# Side-chain replacements in a minibinder against KorC

The target is the bacterial transcriptional regulator KorC.

Target sequence: MEENKSYPPTIRPECFLSYGAGWVRPTPQEIRSLLGIVGLNGSQVASLTGVKDSRQVRRWIGGDALISFAAWAILVDYAGFGKIWAV

Starting binder: SEEEKLARRFWNAYREHLIEKAGKLSEKEIKKLVEKAVKENAKELEGLTEEAKFVKIYQAVVKLIKKANQ

Computed backbone of the complex, before any changes:
């Protein structure tokens, strides 16, 4: 999230809405940005989000696979932005 | 106040985006909803980084915009 008042945020704010409140799937670039904050390697990210291995994480970053809301939400919380899922 | 300063920083970061989400609300009305979101959620914002505060404020503002457009 950008602190500069005149610059667009690195990750669009709709990516932080709950699924039912209008969640927008992050782009590969937004995923890369969040992973930079998270600071884990690909194996650790896969373990955290419950995907098979680091290849799936590379597919998210490369645009070859879409990240699920659940995987994204776990990363958001791990990064310190809090839980975005809601009932 | 610190709440007013936070609301101003948030507004400056998201002004154009929020205007696009306005529905029937004017820019002035949305700006007031930002101030309301910060004030109503002040306790939840304690101890959070600026980035985490913005996430919480945005979530609250979207709810308020939806309610105001009903």
């Amino acid at each position: 999230m950008e602190e500069n008042k005149s610059y667009p945020p690195t990750i669009r704010p709709e990516c932080f809405l709950s699924y039912g409140a209008g969640w927008v799937r992050p782009t590969p670039q937004e995923i890369r940005s969040l992973l930079g904050i998270v600071g884990l390697n690909g194996s650790q990210v896969a373990s955290l989000t419950g995907v098979k291995d680091s290849r799936q994480v590379r597919r998210w970053i490369g645009g070859d696979a879409l990240i699920s809301f659940a995987a994204w939400a776990i990363l958001v919380d791990y990064a310190g932005f809090g839980k975005i899922w809601a009932v | 106040s610190e709440e007013e300063k936070l609301a101003r920083r948030f507004w400056n970061a998201y002004r154009e985006h929020l205007i696009e989400k306005a529905g029937k609300l004017s820019e002035k009305e949305i700006k007031k909803l930002v101030e309301k979101a910060v004030k109503e959620n002040a306790k939840e914002l304690e101890g959070l980084t600026e980035e985490a505060k913005f996430v919480k404020i945005y979530q609250a503002v979207v709810k308020l915009i939806k309610k105001a457009n009903q």

Structures and binding changes alike come from a computed assessment of each variant, not from measurement.

## Val62→Leu

Val62, on the binder's third helix, rests against KorC Leu17. With leucine in its place, the mutant underperforms in silico, so the starting sequence remains the working design. Leu62 still meets Leu17, and binder His17 and Tyr58 gain hydrogen bonds to KorC Glu14. These contacts do not explain the loss, though the longer side chain may fit less comfortably.

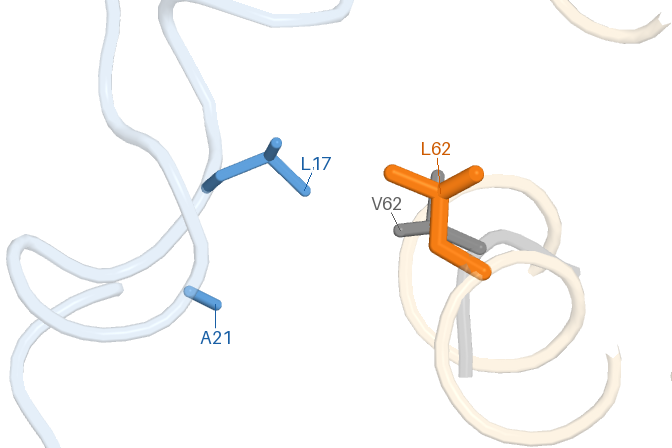
Val62→Leu beside KorC Leu17 and Ala21, with the old side chain gray, the new one orange and target residues blue. Throughout, dashed lines are the polar contacts of just the one model drawn; only those that persist from model to model count as bonds in the text.

## Glu3→Ile and His17→Glu

Both replacements lie on the binder's first helix, where Glu3 has no lasting target contact and His17 lies against KorC Pro13 and Glu14. The pair is predicted to destabilize the complex severely and is dropped. The binder can no longer be placed with confidence. Repulsion between the new glutamate and KorC Glu14 is a plausible cause, but Ile3 may also contribute.

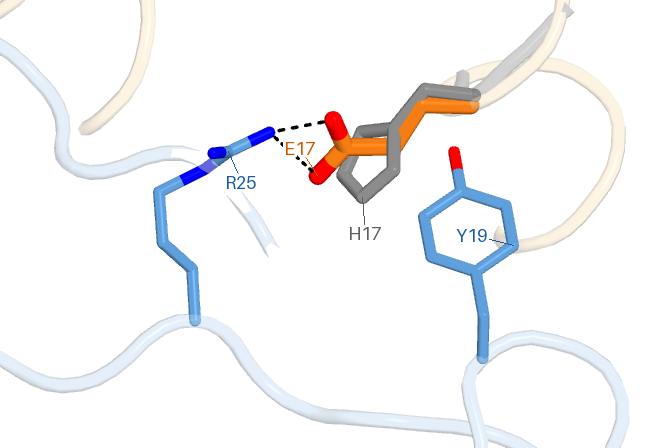
His17→Glu with KorC Tyr19 and Arg25, the old binder overlaid on the new pose.

## Glu51→Pro

Binder Glu51, on helix 3, touches KorC Phe81. Proline here is expected to help, and it enters the working design. Pro51 keeps the Phe81 contact, while binder Tyr58 gains packing and a hydrogen bond with KorC Glu14, and binder His17 stops packing against that glutamate. An uncharged ring probably makes a better neighbor for phenylalanine than a carboxylate does.

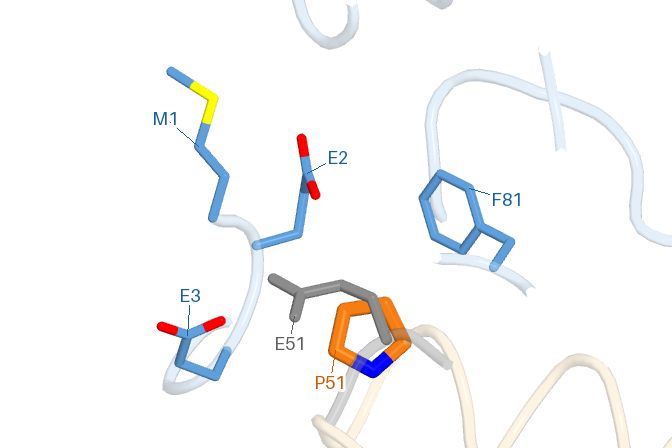
Glu51→Pro with KorC Met1, Glu2, Glu3 and Phe81.

## His17→Lys

In the working design, binder His17 touches KorC Pro13 and hydrogen-bonds to Glu14. The lysine mutant underperforms in silico, and histidine stays. Lys17 keeps the Pro13 contact and forms a salt bridge with Glu14, but binder Lys21 loses its contact with that same glutamate. The new charge pair may simply come at the expense of an existing interaction.

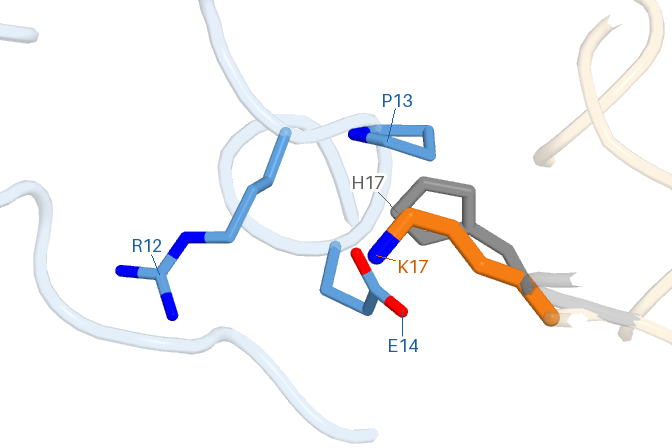
His17→Lys beside KorC Arg12, Pro13 and Glu14.

## Gln59→Met

Gln59, on binder helix 3, hydrogen-bonds to the backbone of KorC Phe16. Replacing it with methionine is expected to hurt badly, so the glutamine is retained. No reliable binding arrangement emerges for the mutant. Methionine is similar in size but has no amide, which suggests that the hydrogen bond helps fix the helix in position on the target.

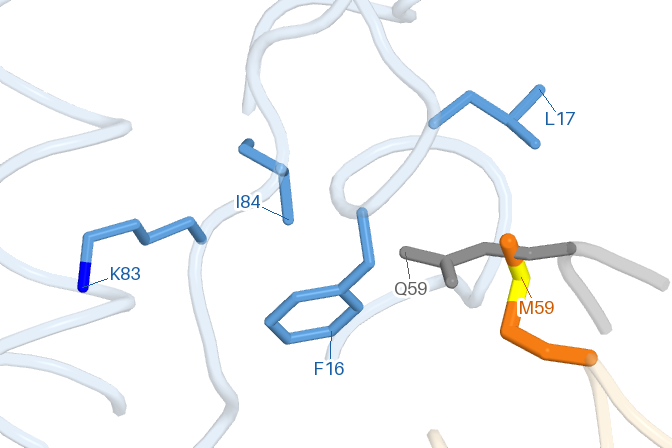
Gln59→Met with KorC Phe16, Leu17, Lys83 and Ile84.

## His17→Tyr and Ala52→Leu

This mutant enlarges two binder residues: His17, which contacts KorC Pro13 and Glu14, and Ala52 on helix 3, which only grazes KorC Gly80 and Phe81. It underperforms in silico by a wide margin and is set aside. Its position on the target is uncertain. Either larger side chain could crowd the interface, and their effects cannot be separated here.

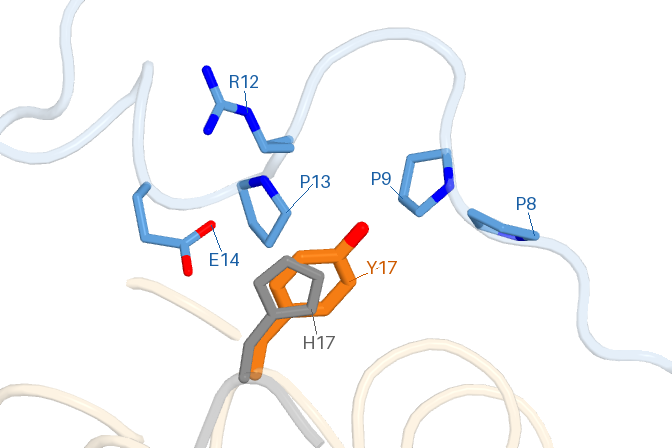
His17→Tyr with KorC Pro8, Pro9, Arg12, Pro13 and Glu14.

## Gln59→Trp and Lys66→Tyr

On binder helix 3, Gln59 and Lys66 hydrogen-bond to the KorC backbone at Phe16 and Ala21, respectively. Making both aromatic is predicted to destabilize the complex greatly, and neither replacement is kept. There is no trustworthy pose from which to read new contacts. Losing the Gln59 amide could be enough, as the methionine mutant suggests, although the added bulk may matter too.

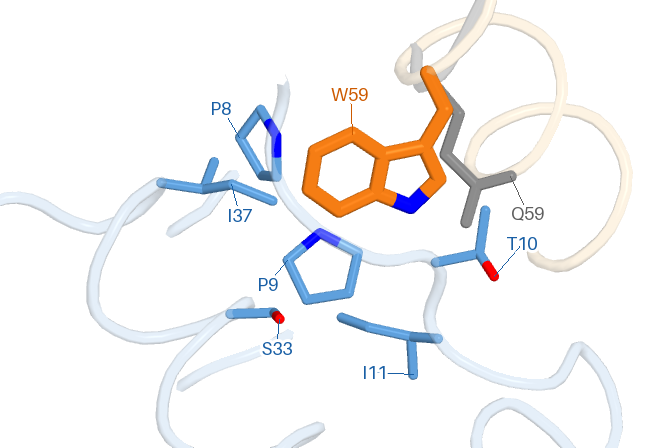
Gln59→Trp with KorC Pro8 to Ile11, Ser33 and Ile37, the old binder overlaid on the new pose.

## Lys21→Ile

Lys21 reaches from binder helix 1 to lie against KorC Glu14. Isoleucine at this position is expected to hurt, and lysine stays. Ile21 finds no persistent partner, and binder Tyr58 loses both its packing and its hydrogen bond with Glu14, although binder His17 regains packing there. A long, positive side chain probably suits this acidic neighbor better than a short, branched hydrocarbon.

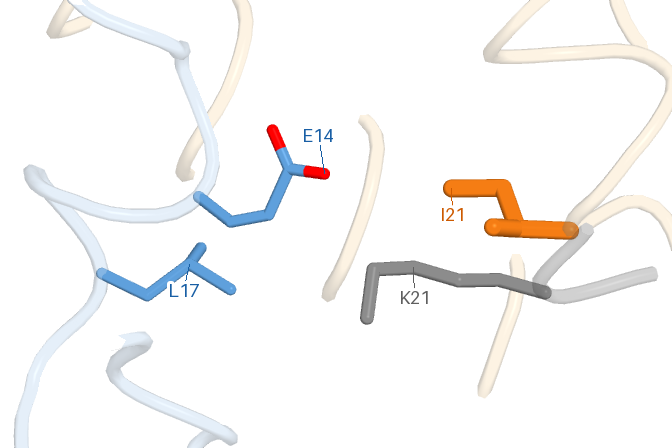
Lys21→Ile with KorC Glu14 and Leu17.

## Val55→Ile and Tyr58→Phe

On binder helix 3, Val55 sits against KorC Phe16 and Phe81, while Tyr58 covers KorC Pro13, Glu14 and Leu17 and hydrogen-bonds to Glu14. The double mutant outperforms the working design in silico and takes its place.

Both new residues keep the same packing partners, but the hydrogen bond goes with the hydroxyl. Binder His17 gains packing against KorC Glu14, and binder Glu20 comes near that like charge. Isoleucine may fill the space by the target's phenylalanines more fully, or Phe58 may be easier to bury than tyrosine; neither can be credited alone.

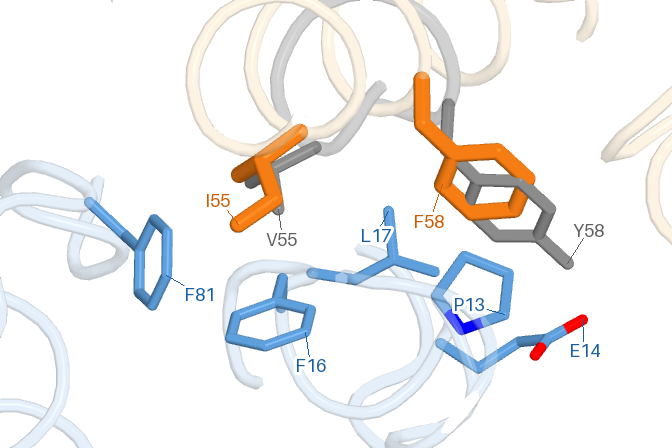
Val55→Ile and Tyr58→Phe with KorC Pro13, Glu14, Phe16, Leu17 and Phe81.

## His17→Arg and Pro51→Val

Binder His17 now packs against KorC Pro13 and Glu14 and hydrogen-bonds to the latter, while binder Pro51 lies against KorC Tyr7 and Pro8. Together the replacements are predicted to destabilize the complex, and both are discarded.

Val51 touches KorC Tyr7 and Phe81, and binder Glu20 is no longer close to KorC Glu14. Arg17 keeps the Pro13 contact and forms a salt bridge with Glu14, but also presses against the positive KorC Arg12. That repulsion may offset the bridge, though the valine could share the blame.

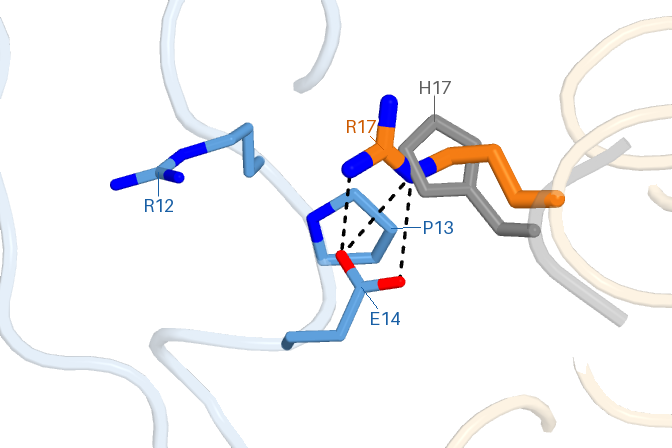
His17→Arg beside KorC Arg12, Pro13 and Glu14.

## Arg9→Gln

Arg9, on binder helix 1, has no consistent contact with KorC. The glutamine mutant performs about the same in silico and is not carried forward. Gln9 also stays clear of the target, which probably explains why removing the charge matters so little.

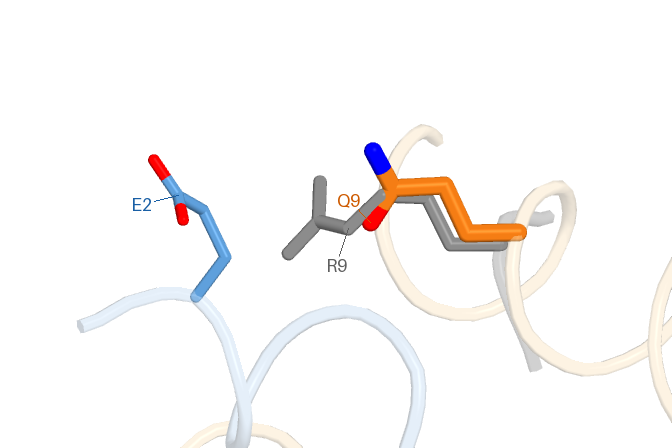
Arg9→Gln with KorC Glu2.

## Phe54→Tyr

Phe54, on binder helix 3, leans on KorC Pro8. Adding a hydroxyl leaves predicted binding essentially unchanged, and the working design keeps phenylalanine. Tyr54 makes no sustained target contact, so the touch on Pro8 seems to contribute little.

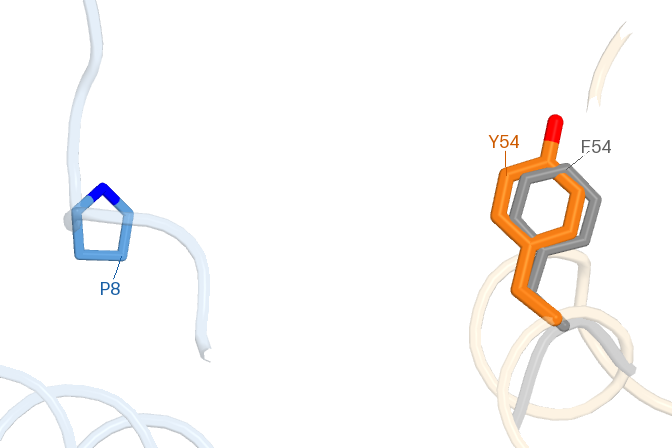
Phe54→Tyr with KorC Pro8.

## Arg9→Lys and Ile55→Lys

Binder Arg9 has no regular partner on the target, whereas binder Ile55 nestles against KorC Phe16 and Phe81. Lysine at both positions is expected to hurt severely, and the mutant is dropped. It has no well-defined placement on KorC. Since position 9 tolerates glutamine and lysine preserves its charge, the likelier cause is Lys55, which would bring a charge into a hydrophobic patch.

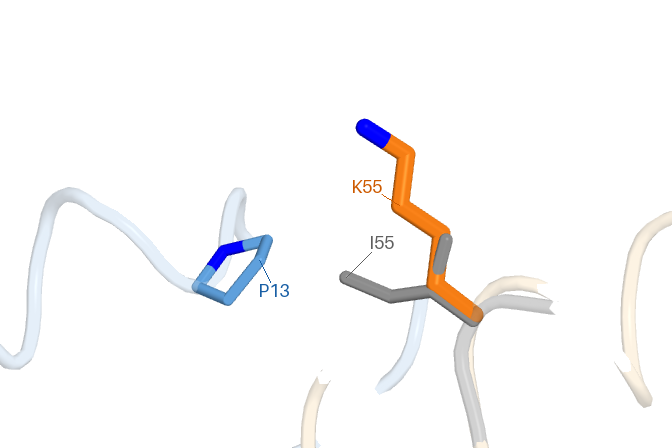
Ile55→Lys with KorC Pro13, the old binder overlaid on the new pose.

## Pro51→Tyr and Lys66→Glu

Toward opposite ends of binder helix 3, Pro51 contacts KorC Tyr7 and Pro8, and Lys66 now just brushes KorC Gly20 and Ala21. The pair of replacements is predicted to stabilize the complex, and both join the working design.

The binder shifts on the target. Tyr51 packs against KorC Pro9 and Phe81 and hydrogen-bonds to the Ile11 backbone, while Glu66 only skims Ala21. Binder Ile55 also reaches KorC Pro13, and binder Glu20 no longer sits near KorC Glu14. Tyrosine's combination of ring and hydroxyl is an attractive explanation, but the charge reversal at position 66 is not tested separately.

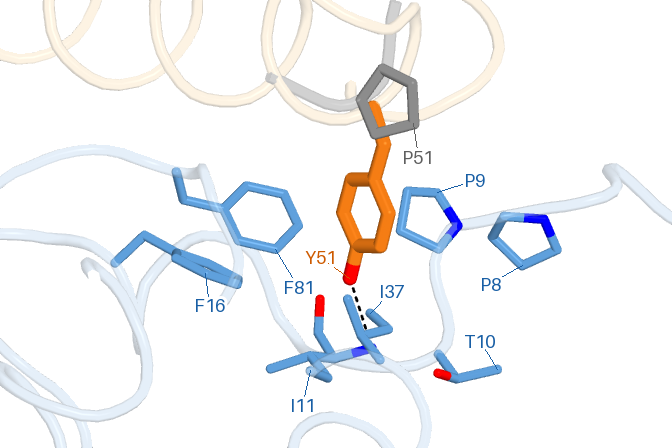
Pro51→Tyr with KorC Pro8 to Ile11, Phe16, Ile37 and Phe81.

## Glu16→Lys and Ala52→Arg

Glu16 on binder helix 1 makes no lasting target contact, and Ala52 on helix 3 touches KorC Phe81. Making both basic is expected neither to help nor to hurt, so the working design stands. Lys16 stays free, while Arg52 keeps the Phe81 contact and hydrogen-bonds to the backbone of KorC Ala79 and Gly80. Binder Glu66 also settles against KorC Ala21. The added bonds may only repay the cost of ordering and desolvating a flexible arginine.

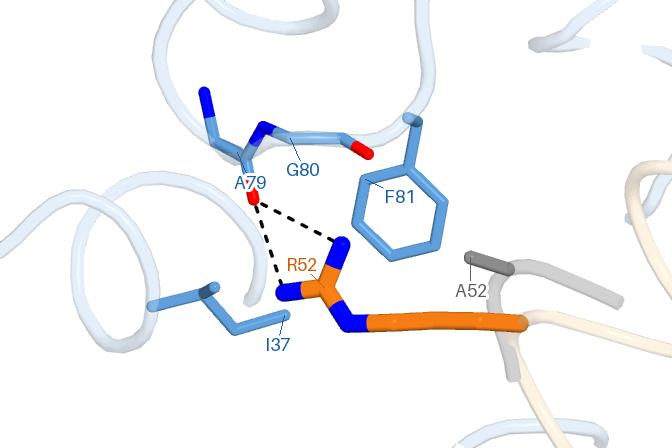
Ala52→Arg with KorC Ile37, Ala79, Gly80 and Phe81.

## Val62→Met

Binder Val62 still rests on KorC Leu17. The methionine mutant underperforms in silico, and valine is kept. Met62 holds the same contact, and binder Lys21 gains a salt bridge with KorC Glu14, so the contacts offer no clear explanation. Taken with the leucine result, this suggests that the site prefers a compact side chain.

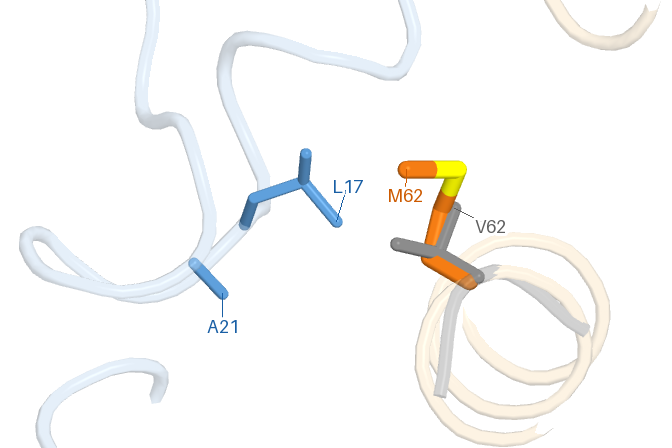
Val62→Met beside KorC Leu17 and Ala21.

## His17→Trp

Binder His17 lies across KorC Arg12, Pro13 and Glu14, with a hydrogen bond to the glutamate. Tryptophan is predicted to destabilize the complex strongly and is not adopted. Trp17 preserves both packing and hydrogen bonding with Glu14 but loses Arg12 and Pro13, while binder Tyr51 picks up KorC Ile37. The larger ring probably cannot lie along this stretch as histidine does.

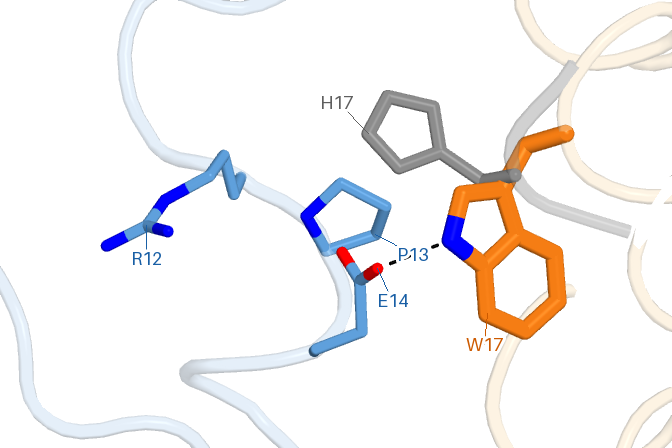
His17→Trp with KorC Arg12, Pro13 and Glu14.

## The final design: Glu51→Tyr, Val55→Ile, Tyr58→Phe and Lys66→Glu

The best design is the one reached with Pro51→Tyr and Lys66→Glu. It far outperforms the starting binder in silico, and its interface is predicted with confidence. All four differences from the start lie on helix 3.

Final binder: SEEEKLARRFWNAYREHLIEKAGKLSEKEIKKLVEKAVKENAKELEGLTEYAKFIKIFQAVVKLIEKANQ

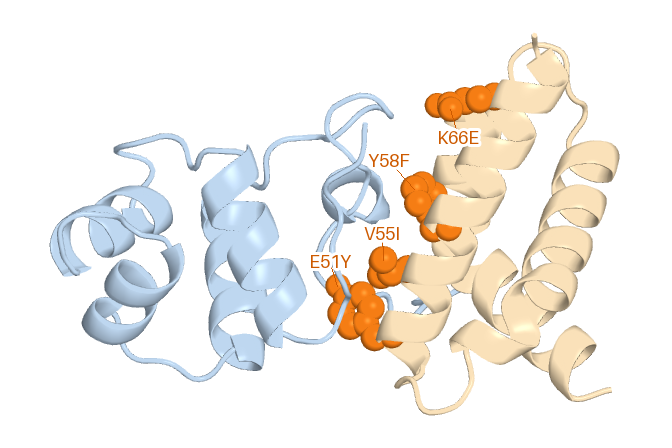
The final complex, with KorC pale blue, the binder pale orange and the side chains that differ from the start as orange spheres.

## What KorC wants from a binder

The predictions favor a largely hydrophobic face on binder helix 3. Ile55 meets KorC Pro13, Phe16 and Phe81, Phe58 covers KorC Pro13, Glu14 and Leu17, and a compact Val62 also rests on Leu17. Hydrogen bonds to the target backbone accompany this packing, from Gln59 to KorC Phe16 and from Tyr51 to KorC Ile11. The Tyr51 ring also contacts KorC Pro9 and Phe81, and alanine suffices beside it at position 52. Support for the four retained replacements comes from pairs, so their individual shares are uncertain.

On binder helix 1, the predictions favor histidine at 17, against KorC Arg12 to Glu14, and lysine at 21, beside Glu14. Binder Tyr14 contacts KorC Pro9 and Pro13 but is never varied. Binder positions 9, 16 and 54 appear tolerant of the replacements tried.

The changes expected to hurt are replacing His17, putting isoleucine at 21, removing the Gln59 amide, lengthening residue 62 and, probably, placing a charge at 55. An extra salt bridge or hydrogen bond does not by itself improve predicted binding; on this surface, the fit of the side chain seems to matter more.